Design review of a minibinder against the bacterial toxin RelE

Target, addiction module toxin RelE: MKRLVWSEDAETDLDAITNYIARDDVIAAIGMRDEIEGQIERLREFPLSGREGRVEGTRELVVTHTPFIVVYIMGDAVQIVRVLHGAQQWPPRA

Starting binder, 84 residues: MLEELKEKAEEVKSYYEEMKDNEKYRNAYLEAYTLIIEAIEEIEKYLEEGADQYIIDTAYDSLIQELGVIEVIYEQFQEEKANQ

Co-folded model of the target and the binder:
């Protein structure tokens, strides 16, 4: 079972998502954060669960039941790179 | 397209019978299958409501992914079993 390593950008992404939802409903924000983290946890045992990512060397896990996508890298650990809304531009333009 | 994916969801039920006595693989399967059922329900809801195509496409991506996850789980189970 692999370790999960969260990048600073991914932590910032998840915090931003949580804070945005919490403006309207704190309980829903906590639930959404828990859902995203819970689905990411699967990657520890099944790191091939996501599809090949749009950025070379990355993979993408669709967070089922949400509009969010997790960008990650497989290696000795599973590195969580970003947590994006599926409508966001990815990769970012220069 | 949904009917074909629902048929696939029925087909992968047979994997459960092979994995149910292994706690790790049983639990992984049940988690993925729950997400499959939820994704199917969401697609049906979104189609009925006339949701934006982007939202519908995202729900289909989720369903396709979770069906693939069950295949990954099953393949890993078979590899572990073969190594015993």
């Amino acid at each position: 079972m692999k370790r999960l390593v969260w990048s600073e950008d991914a932590e910032t992404d998840l915090d931003a998502i949580t804070n945005y939802i919490a403006r309207d409903d704190v309980i829903a924000a906590i639930g959404m954060r828990d859902e995203i983290e819970g689905q990411i946890e699967r990657l520890r045992e099944f790191p091939l669960s996501g599809r090949e990512g749009r950025v070379e060397g990355t993979r993408e896990l669709v967070v089922t039941h949400t509009p969010f996508i997790v960008v990650y890298i497989m290696g000795d650990a599973v590195q969580i790179v970003r947590v994006l809304h599926g409508a966001q531009q990815w990769p970012p333009r220069a | 397209m949904l009917e074909e994916l629902k048929e696939k969801a029925e087909e992968v039920k047979s994997y459960y019978e092979e994995m149910k006595d292994n706690e790790k693989y049983r639990n992984a399967y049940l988690e993925a299958y729950t997400l499959i059922i939820e994704a199917i329900e969401e697609i049906e809801k979104y189609l009925e409501e006339g949701a934006d195509q982007y939202i519908i496409d995202t729900a289909y991506d989720s369903l396709i992914q979770e069906l693939g996850v069950i295949e990954v789980i099953y393949e890993q189970f078979q590899e572990e079993k073969a190594n015993q």

The site centered on a target loop carrying Phe46, Leu48 and Ser49, flanked by helical Arg42 and Glu45 and by a strand and loop running from Arg59 to Pro67. Target His85 lay at one edge. The binder met this surface with its second and third helices. All structures and binding effects described here were computed, not measured. Each variant changed binder residues in the current lead, meaning the best design up to that point, and was judged against it.

The first variant combined Tyr54 to Glu with Val69 to Leu, and predicted affinity declined from the starting design. On the third helix, Tyr54 had rested against target Gly86 and Ala87, hydrogen bonding to the latter's backbone, while Val69 had met target Arg42 and Ser49. The variant could not be placed reliably, and neither change could be blamed alone.

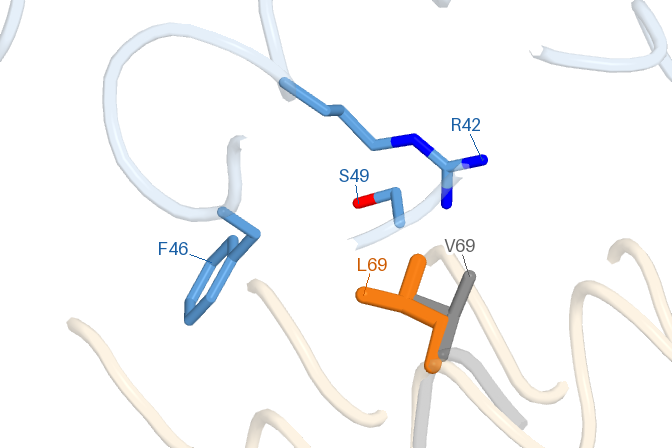
Val69 to Leu near target Arg42, Phe46 and Ser49, with the old side chain gray, the new one orange and target residues blue. In every panel, a dashed line is a polar contact in that particular model; only those that persist from model to model count as bonds in the text.

The variant with Ala28 to Phe and Thr58 to Phe was predicted to bind about as well as the current lead, which stayed in place. Phe28, on the second helix, kept target Phe46 and added Glu45. Where Thr58 had grazed target Thr66, Phe58 lay against target Val62, Pro67, Phe68 and Ile69. The broader contact brought no net benefit.

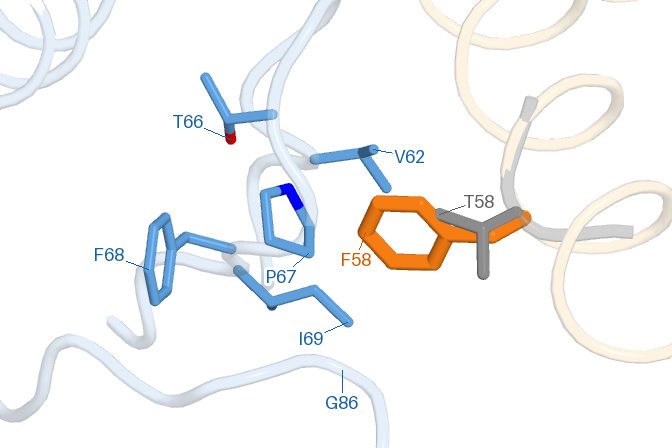
Thr58 to Phe beside target Val62, Thr66, Pro67, Phe68 and Ile69.

Ala39 to Leu with Val69 to Leu improved modelled affinity. On the second helix, Leu39 reached target Thr64, where alanine had made no lasting contact. Leu69 kept target Ser49 and traded Arg42 for Phe46. The added nonpolar packing plausibly outweighed a lost hydrogen bond between binder Glu66 and target Thr64. Both changes were carried into the current lead.

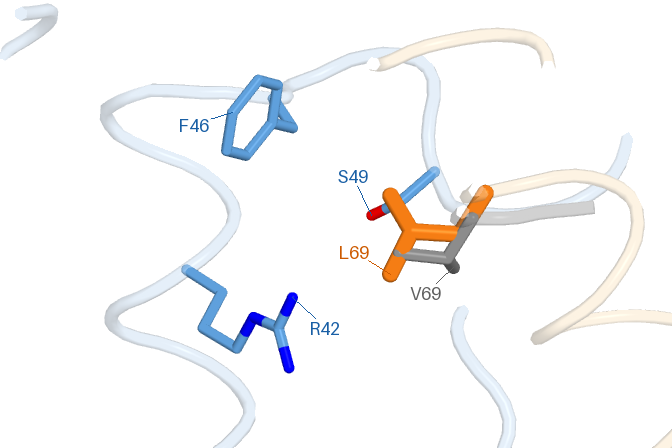
Val69 to Leu among target Arg42, Phe46 and Ser49.

Val72 to Leu with Gln76 to Ser, both on the third helix, was a loss for predicted binding. Position 72 shifted from target Phe46 and Leu48 to Leu48 and Ser49. Gln76 had hydrogen bonded to the side chain and backbone of target Glu45 and leaned on Phe46; serine, probably too short, only brushed that ring. Binder Tyr25 also lost hold of it.

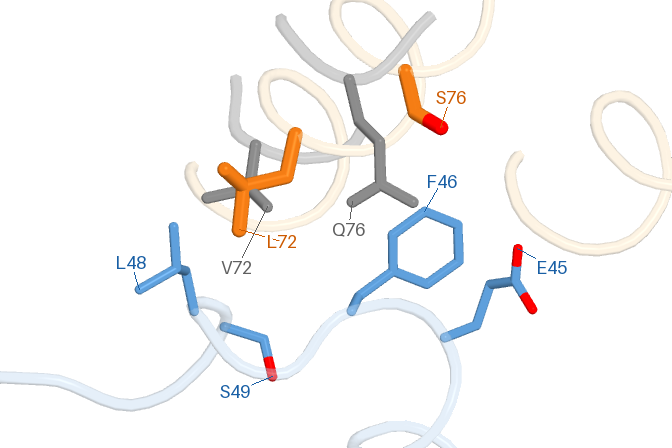
Val72 to Leu and Gln76 to Ser with target Glu45, Phe46, Leu48 and Ser49.

With Ser62 to Leu and Gln76 to Arg swapped in, the design ended up a far weaker binder in prediction, with no dependable bound arrangement. Ser62 had sat against target Thr64, where leucine may have lacked room. Alternatively, arginine may have failed to reproduce glutamine's hydrogen bonds to target Glu45, despite its complementary charge.

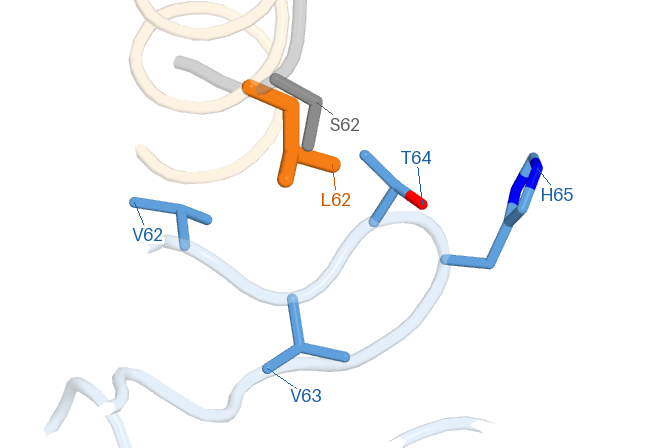
Ser62 to Leu alongside target Val62, Val63, Thr64 and His65.

For Tyr25 to Phe, computed affinity fell below that of the current lead. The second-helix tyrosine had lain against target Phe46, whereas phenylalanine kept no consistent contact. Since only the hydroxyl was removed, that group may have helped position the ring, although no hydrogen bond from it to the target was seen.

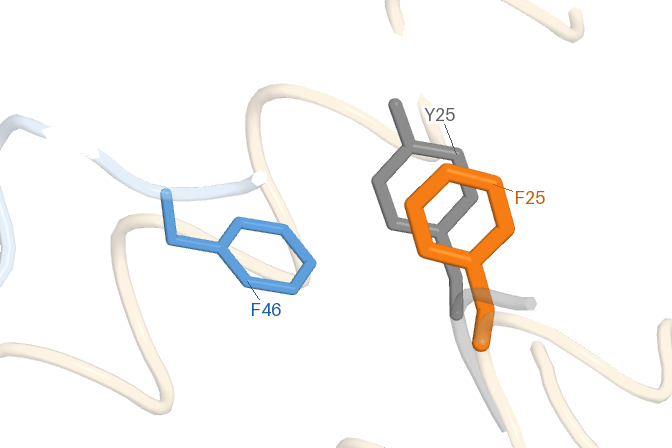
Tyr25 to Phe and target Phe46.

The variant carrying Lys24 to Met and Val72 to Leu was modelled as a worse binder than the current lead. Met24, on the second helix, still touched target Glu45 but could not form lysine's salt bridge. Leu72 added target Ser49, binder Tyr54 reached target His85, and binder Glu66 regained its bond to target Thr64. The lost charge pair was a plausible cost, though Leu72 had now appeared in two poorer variants.

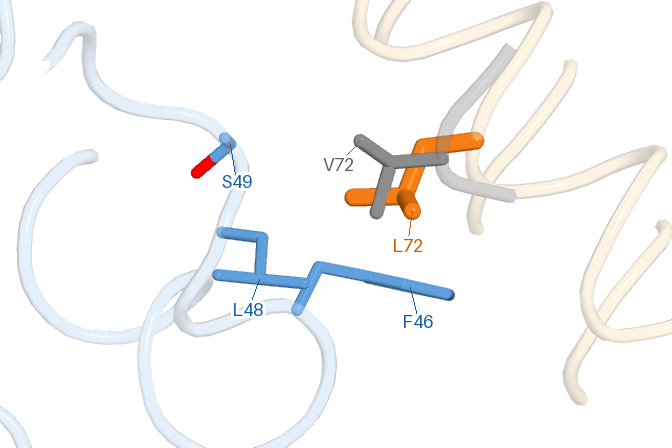
Val72 to Leu near target Phe46, Leu48 and Ser49.

Tyr25 to Gly with Glu42 to Asp greatly weakened predicted affinity and left no trustworthy complex. Glycine removed the ring that had met target Phe46 and may have loosened the second helix. Farther along that helix, Glu42 had hydrogen bonded to target His65, which the shorter aspartate might not have reached.

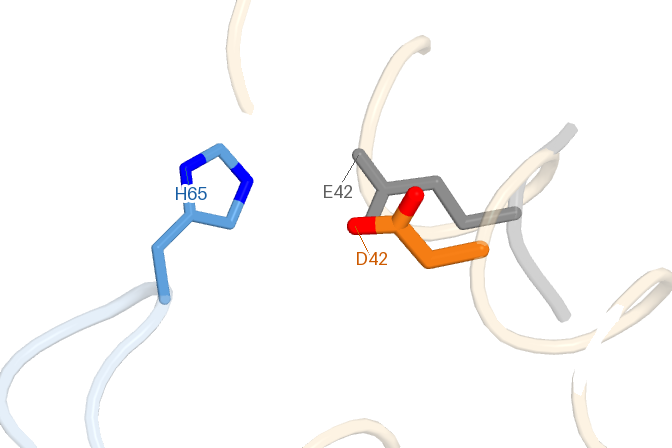
Glu42 to Asp and target His65.

Gln65 to Ile with Gln76 to Arg amounted to a large loss for expected binding. Gln65, midway along the third helix, had nestled against target Leu61 and Val62 and hydrogen bonded to the Val62 backbone, which an isoleucine side chain cannot do. The binder's placement became uncertain, as it had in the earlier Arg76 variant, so either change could have been responsible.

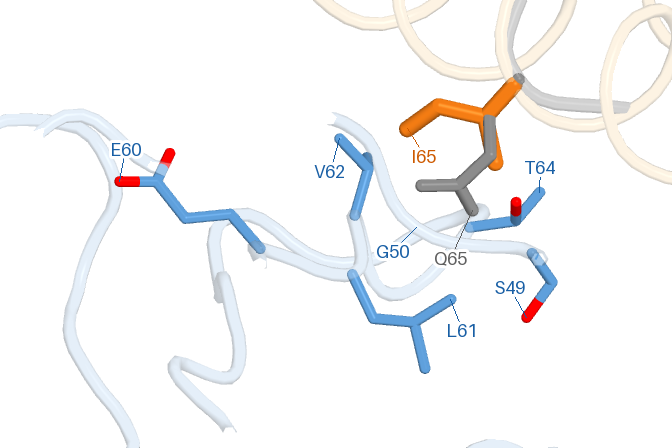
Gln65 to Ile, laid onto the earlier design's pose, near target Ser49, Leu61, Val62 and Thr64.

With Val72 to Ile, the design was predicted to bind much like the current lead, and the change was not kept. Isoleucine retained target Leu48 but lost Phe46, and binder Gln76 gave up its bond to the backbone of target Glu45. The position apparently tolerated a slightly larger side chain branched like valine.

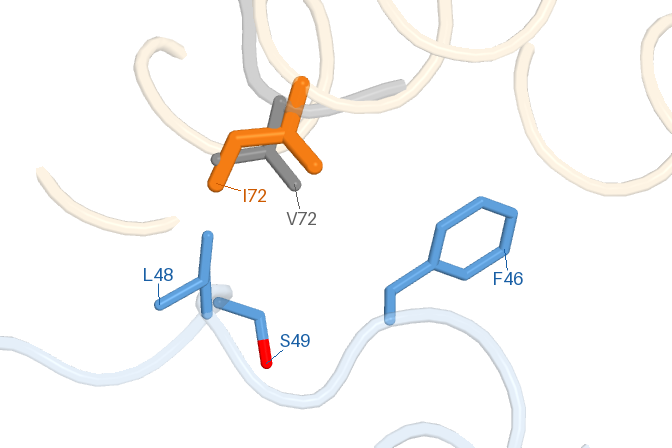
Val72 to Ile beside target Phe46, Leu48 and Ser49.

Lys24 to Ile brought a decline in modelled affinity. Both the packing and the salt bridge with target Glu45 disappeared, and the restored bond from binder Glu66 to target Thor64 did not compensate. Together with the methionine variant, this suggested that a positive charge was useful here.

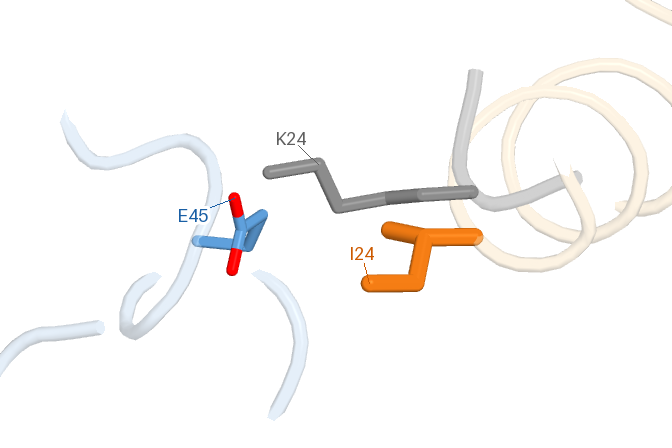
Lys24 to Ile and target Glu45.

The variant pairing Leu35 to Lys with Leu69 to Val was computed to be a worse binder. Lys35, on the second helix, kept leucine's contact with target Thr64 and formed a salt bridge with target Glu35, while binder Glu38 and Leu39 reached target His65. Val69, however, lost target Phe46 and only skimmed Arg42 and Ser49. That thinner packing may have outweighed the gains.

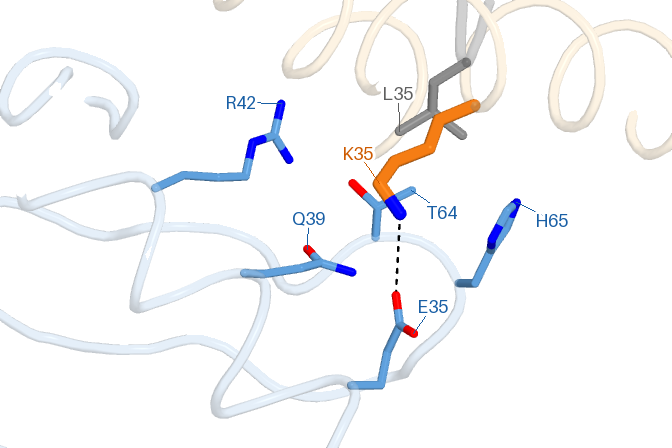
Leu35 to Lys among target Glu35, Gln39, Arg42, Thr64 and His65.

Lys24 to Arg with Ala32 to Tyr weakened predicted affinity. Arginine preserved the salt bridge to target Glu45, and Tyr32 reached target Arg42 from a previously unengaged second-helix position. Yet binder Tyr25 lost target Phe46, and binder Gln76 lost its bond to the target Glu45 backbone. Either larger side chain may have unsettled that patch.

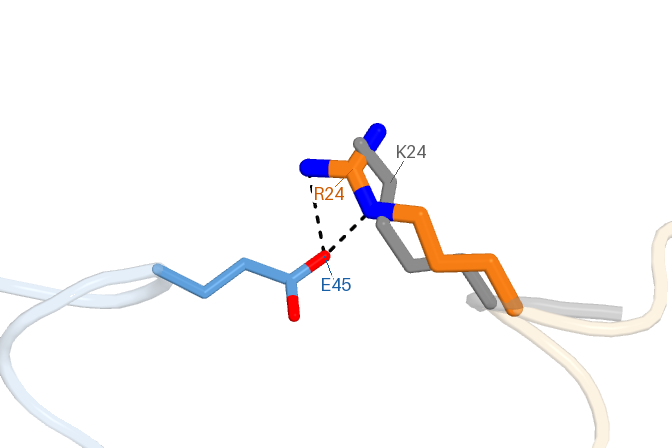
Lys24 to Arg and target Glu45.

Glu31 to Leu with Gln65 to Met was a heavy loss for computed binding, and no convincing bound position emerged. Glu31, on the second helix, had made only glancing contact with target Arg42. Methionine lacked the amide that had bonded to the target Val62 backbone, a plausible cause that this pairing could not isolate.

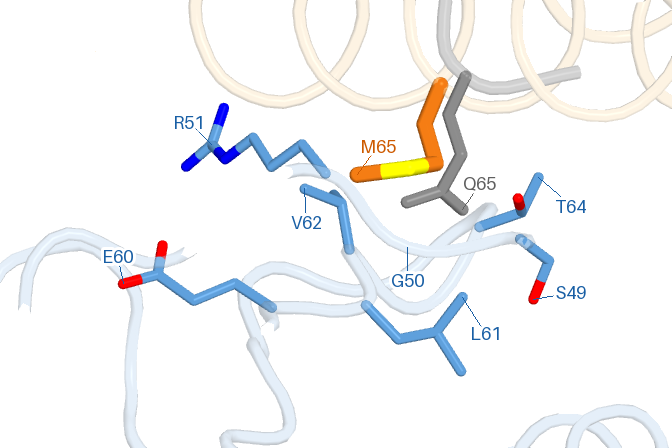
Gln65 to Met near target Ser49, Gly50, Leu61 and Val62.

With Glu31 to Gln alone, the design came out a weaker binder in the prediction. Both side chains merely grazed target Arg42, so the contacts did not explain the result. Longer-range attraction between glutamate and arginine may have mattered, and the earlier leucine would have removed it too.

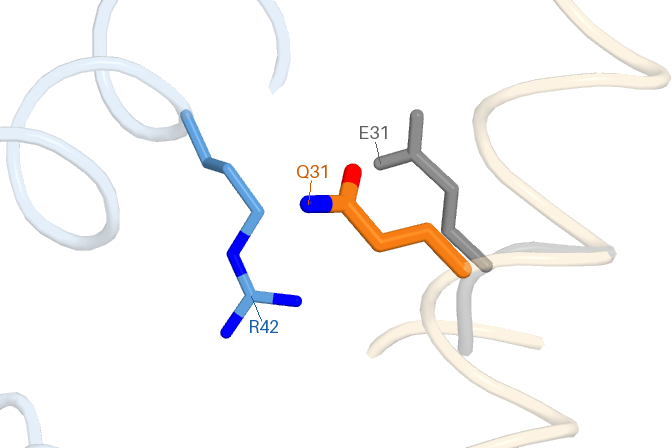
Glu31 to Gln and target Arg42.

For Gln65 to Trp, expected affinity dropped far below that of the current lead, and the binder could not be placed with confidence. The bulky ring probably could not copy glutamine's fit against target Leu61 and Val62 or its backbone hydrogen bond. All three replacements at this position had removed the amide, and this one needed no second change to fare badly.

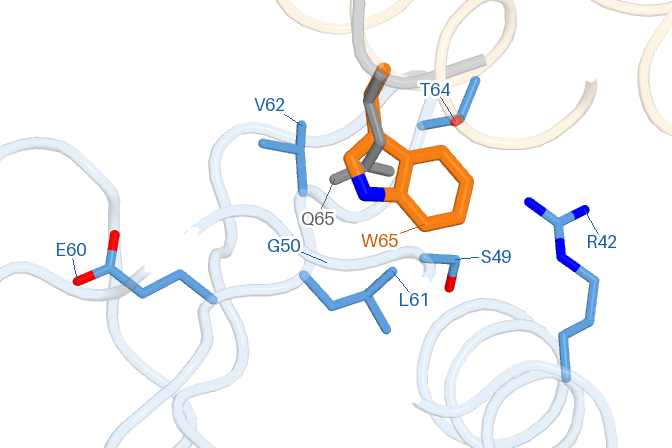
Gln65 to Trp with target Arg42, Ser49, Leu61, Val62 and Thr64.

The variant with Leu35 to Lys and Ile73 to Met was predicted to be a better binder, and it became the current lead. Met73, on the third helix, met target Phe46 as isoleucine had, while Lys35 left target Thr64 and sat near the like-charged target Arg42. Binder Leu39 moved from target Thr64 to His65, binder Tyr54 gained packing and a hydrogen bond with target His85, and binder Asp61 lost its salt bridge to target Arg51. These mixed contacts gave no clear explanation. Flexible methionine may have suited the aromatic ring, but neither change was tested alone.

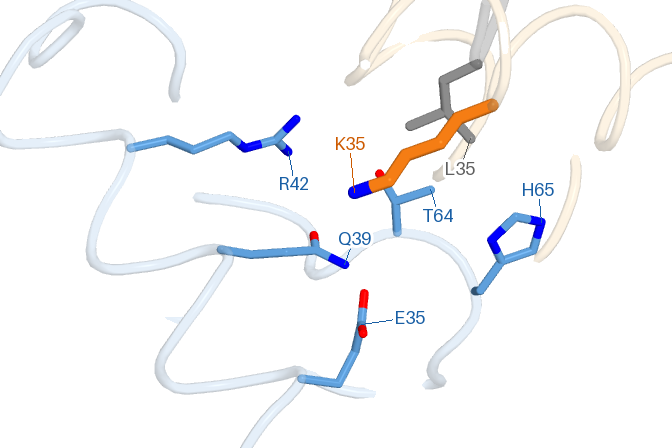
Leu35 to Lys near target Glu35, Gln39, Arg42, Thr64 and His65.

Gly68 to Tyr was a gain for modelled binding and was carried forward. Glycine had offered the target no stable contact from the third helix. Tyrosine lay against target Ser49 and Arg51 and hydrogen bonded to target Arg59. A ring with a polar tip probably suited this polar patch, and replacing glycine may also have steadied the helix.

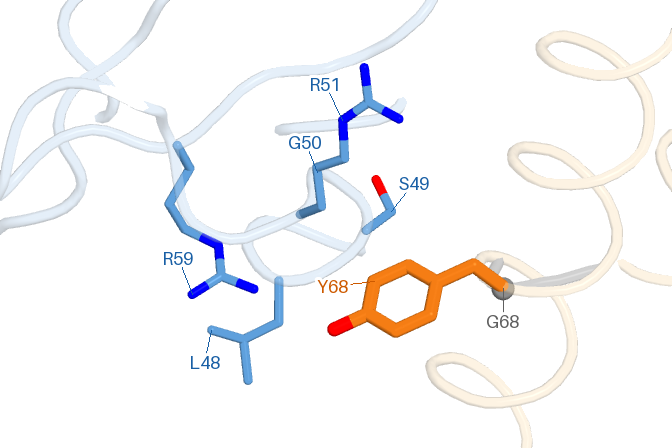
Gly68 to Tyr beside target Leu48, Ser49, Gly50, Arg51 and Arg59.

Leu39 to Asn with Tyr54 to Leu sharply weakened predicted affinity. Asn39 replaced packing against target His65 with a hydrogen bond, while Leu54 lost both of tyrosine's interactions with target His85. Binder Gln65 picked up target Thor64, but binder Gln76 lost a hydrogen bond to target Glu45. Releasing the His85 edge may have been costly, though the asparagine could have contributed.

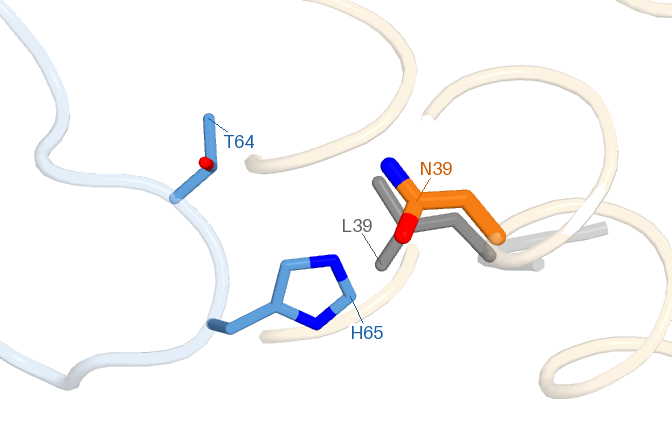
Leu39 to Asn with target Thor64 and His65.

The best design overall carried Leu35 to Lys, Ala39 to Leu, Gly68 to Tyr, Val69 to Leu and Ile73 to Met. It was predicted to bind far better than the starting design, with a confidently modelled interface.

Final binder: MLEELKEKAEEVKSYYEEMKDNEKYRNAYLEAYTKIIELIEEIEKYLEEGADQYIIDTAYDSLIQELYLIEVMYEQFQEEKANQ

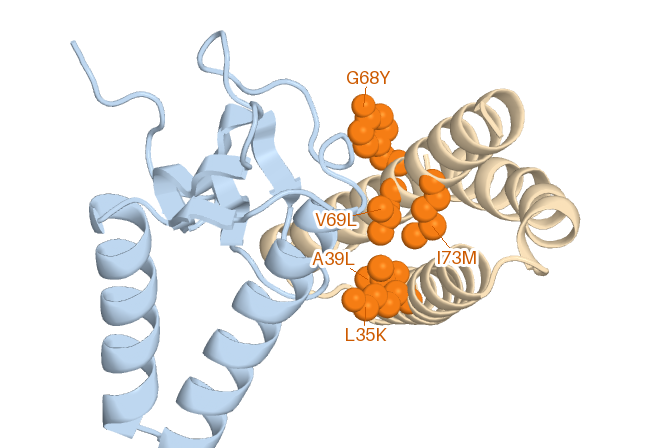
The whole final complex, with the target pale blue, the binder pale orange and side chains that differ from the start as orange spheres.

The predictions favored a binder that surrounded target Phe46 with Tyr25, Ala28, Leu69 and Met73, with valine or isoleucine at position 72 against target Leu48. Around that core they favored specific polar partners: Lys24 and Gln76 for target Glu45, Gln65 for the backbone of target Ser49 and Val62, and an acidic residue at position 31 near target Arg42. Tyrosines supplied both packing and hydrogen bonds, from position 68 toward target Ser49, Arg51 and Arg59, and from position 54 toward target His85. The best design also held target His65 with Leu39 and Glu42, and target Thr64 with Ser62 and the never-varied Glu66, which paired with target Arg42 as well.

Single changes gave the firmest guidance: the predictions favored Tyr68 and disfavored isoleucine at binder position 24, loss of the hydroxyl at 25, loss of charge at 31 and tryptophan at 65. Paired changes argued more tentatively against replacing Tyr54 or Gln76, enlarging Ser62, shortening Glu42 or Leu69, or putting leucine at 72. Added contacts alone were a poor guide to predicted affinity, particularly when existing ones around target Glu45 and Phe46 were lost.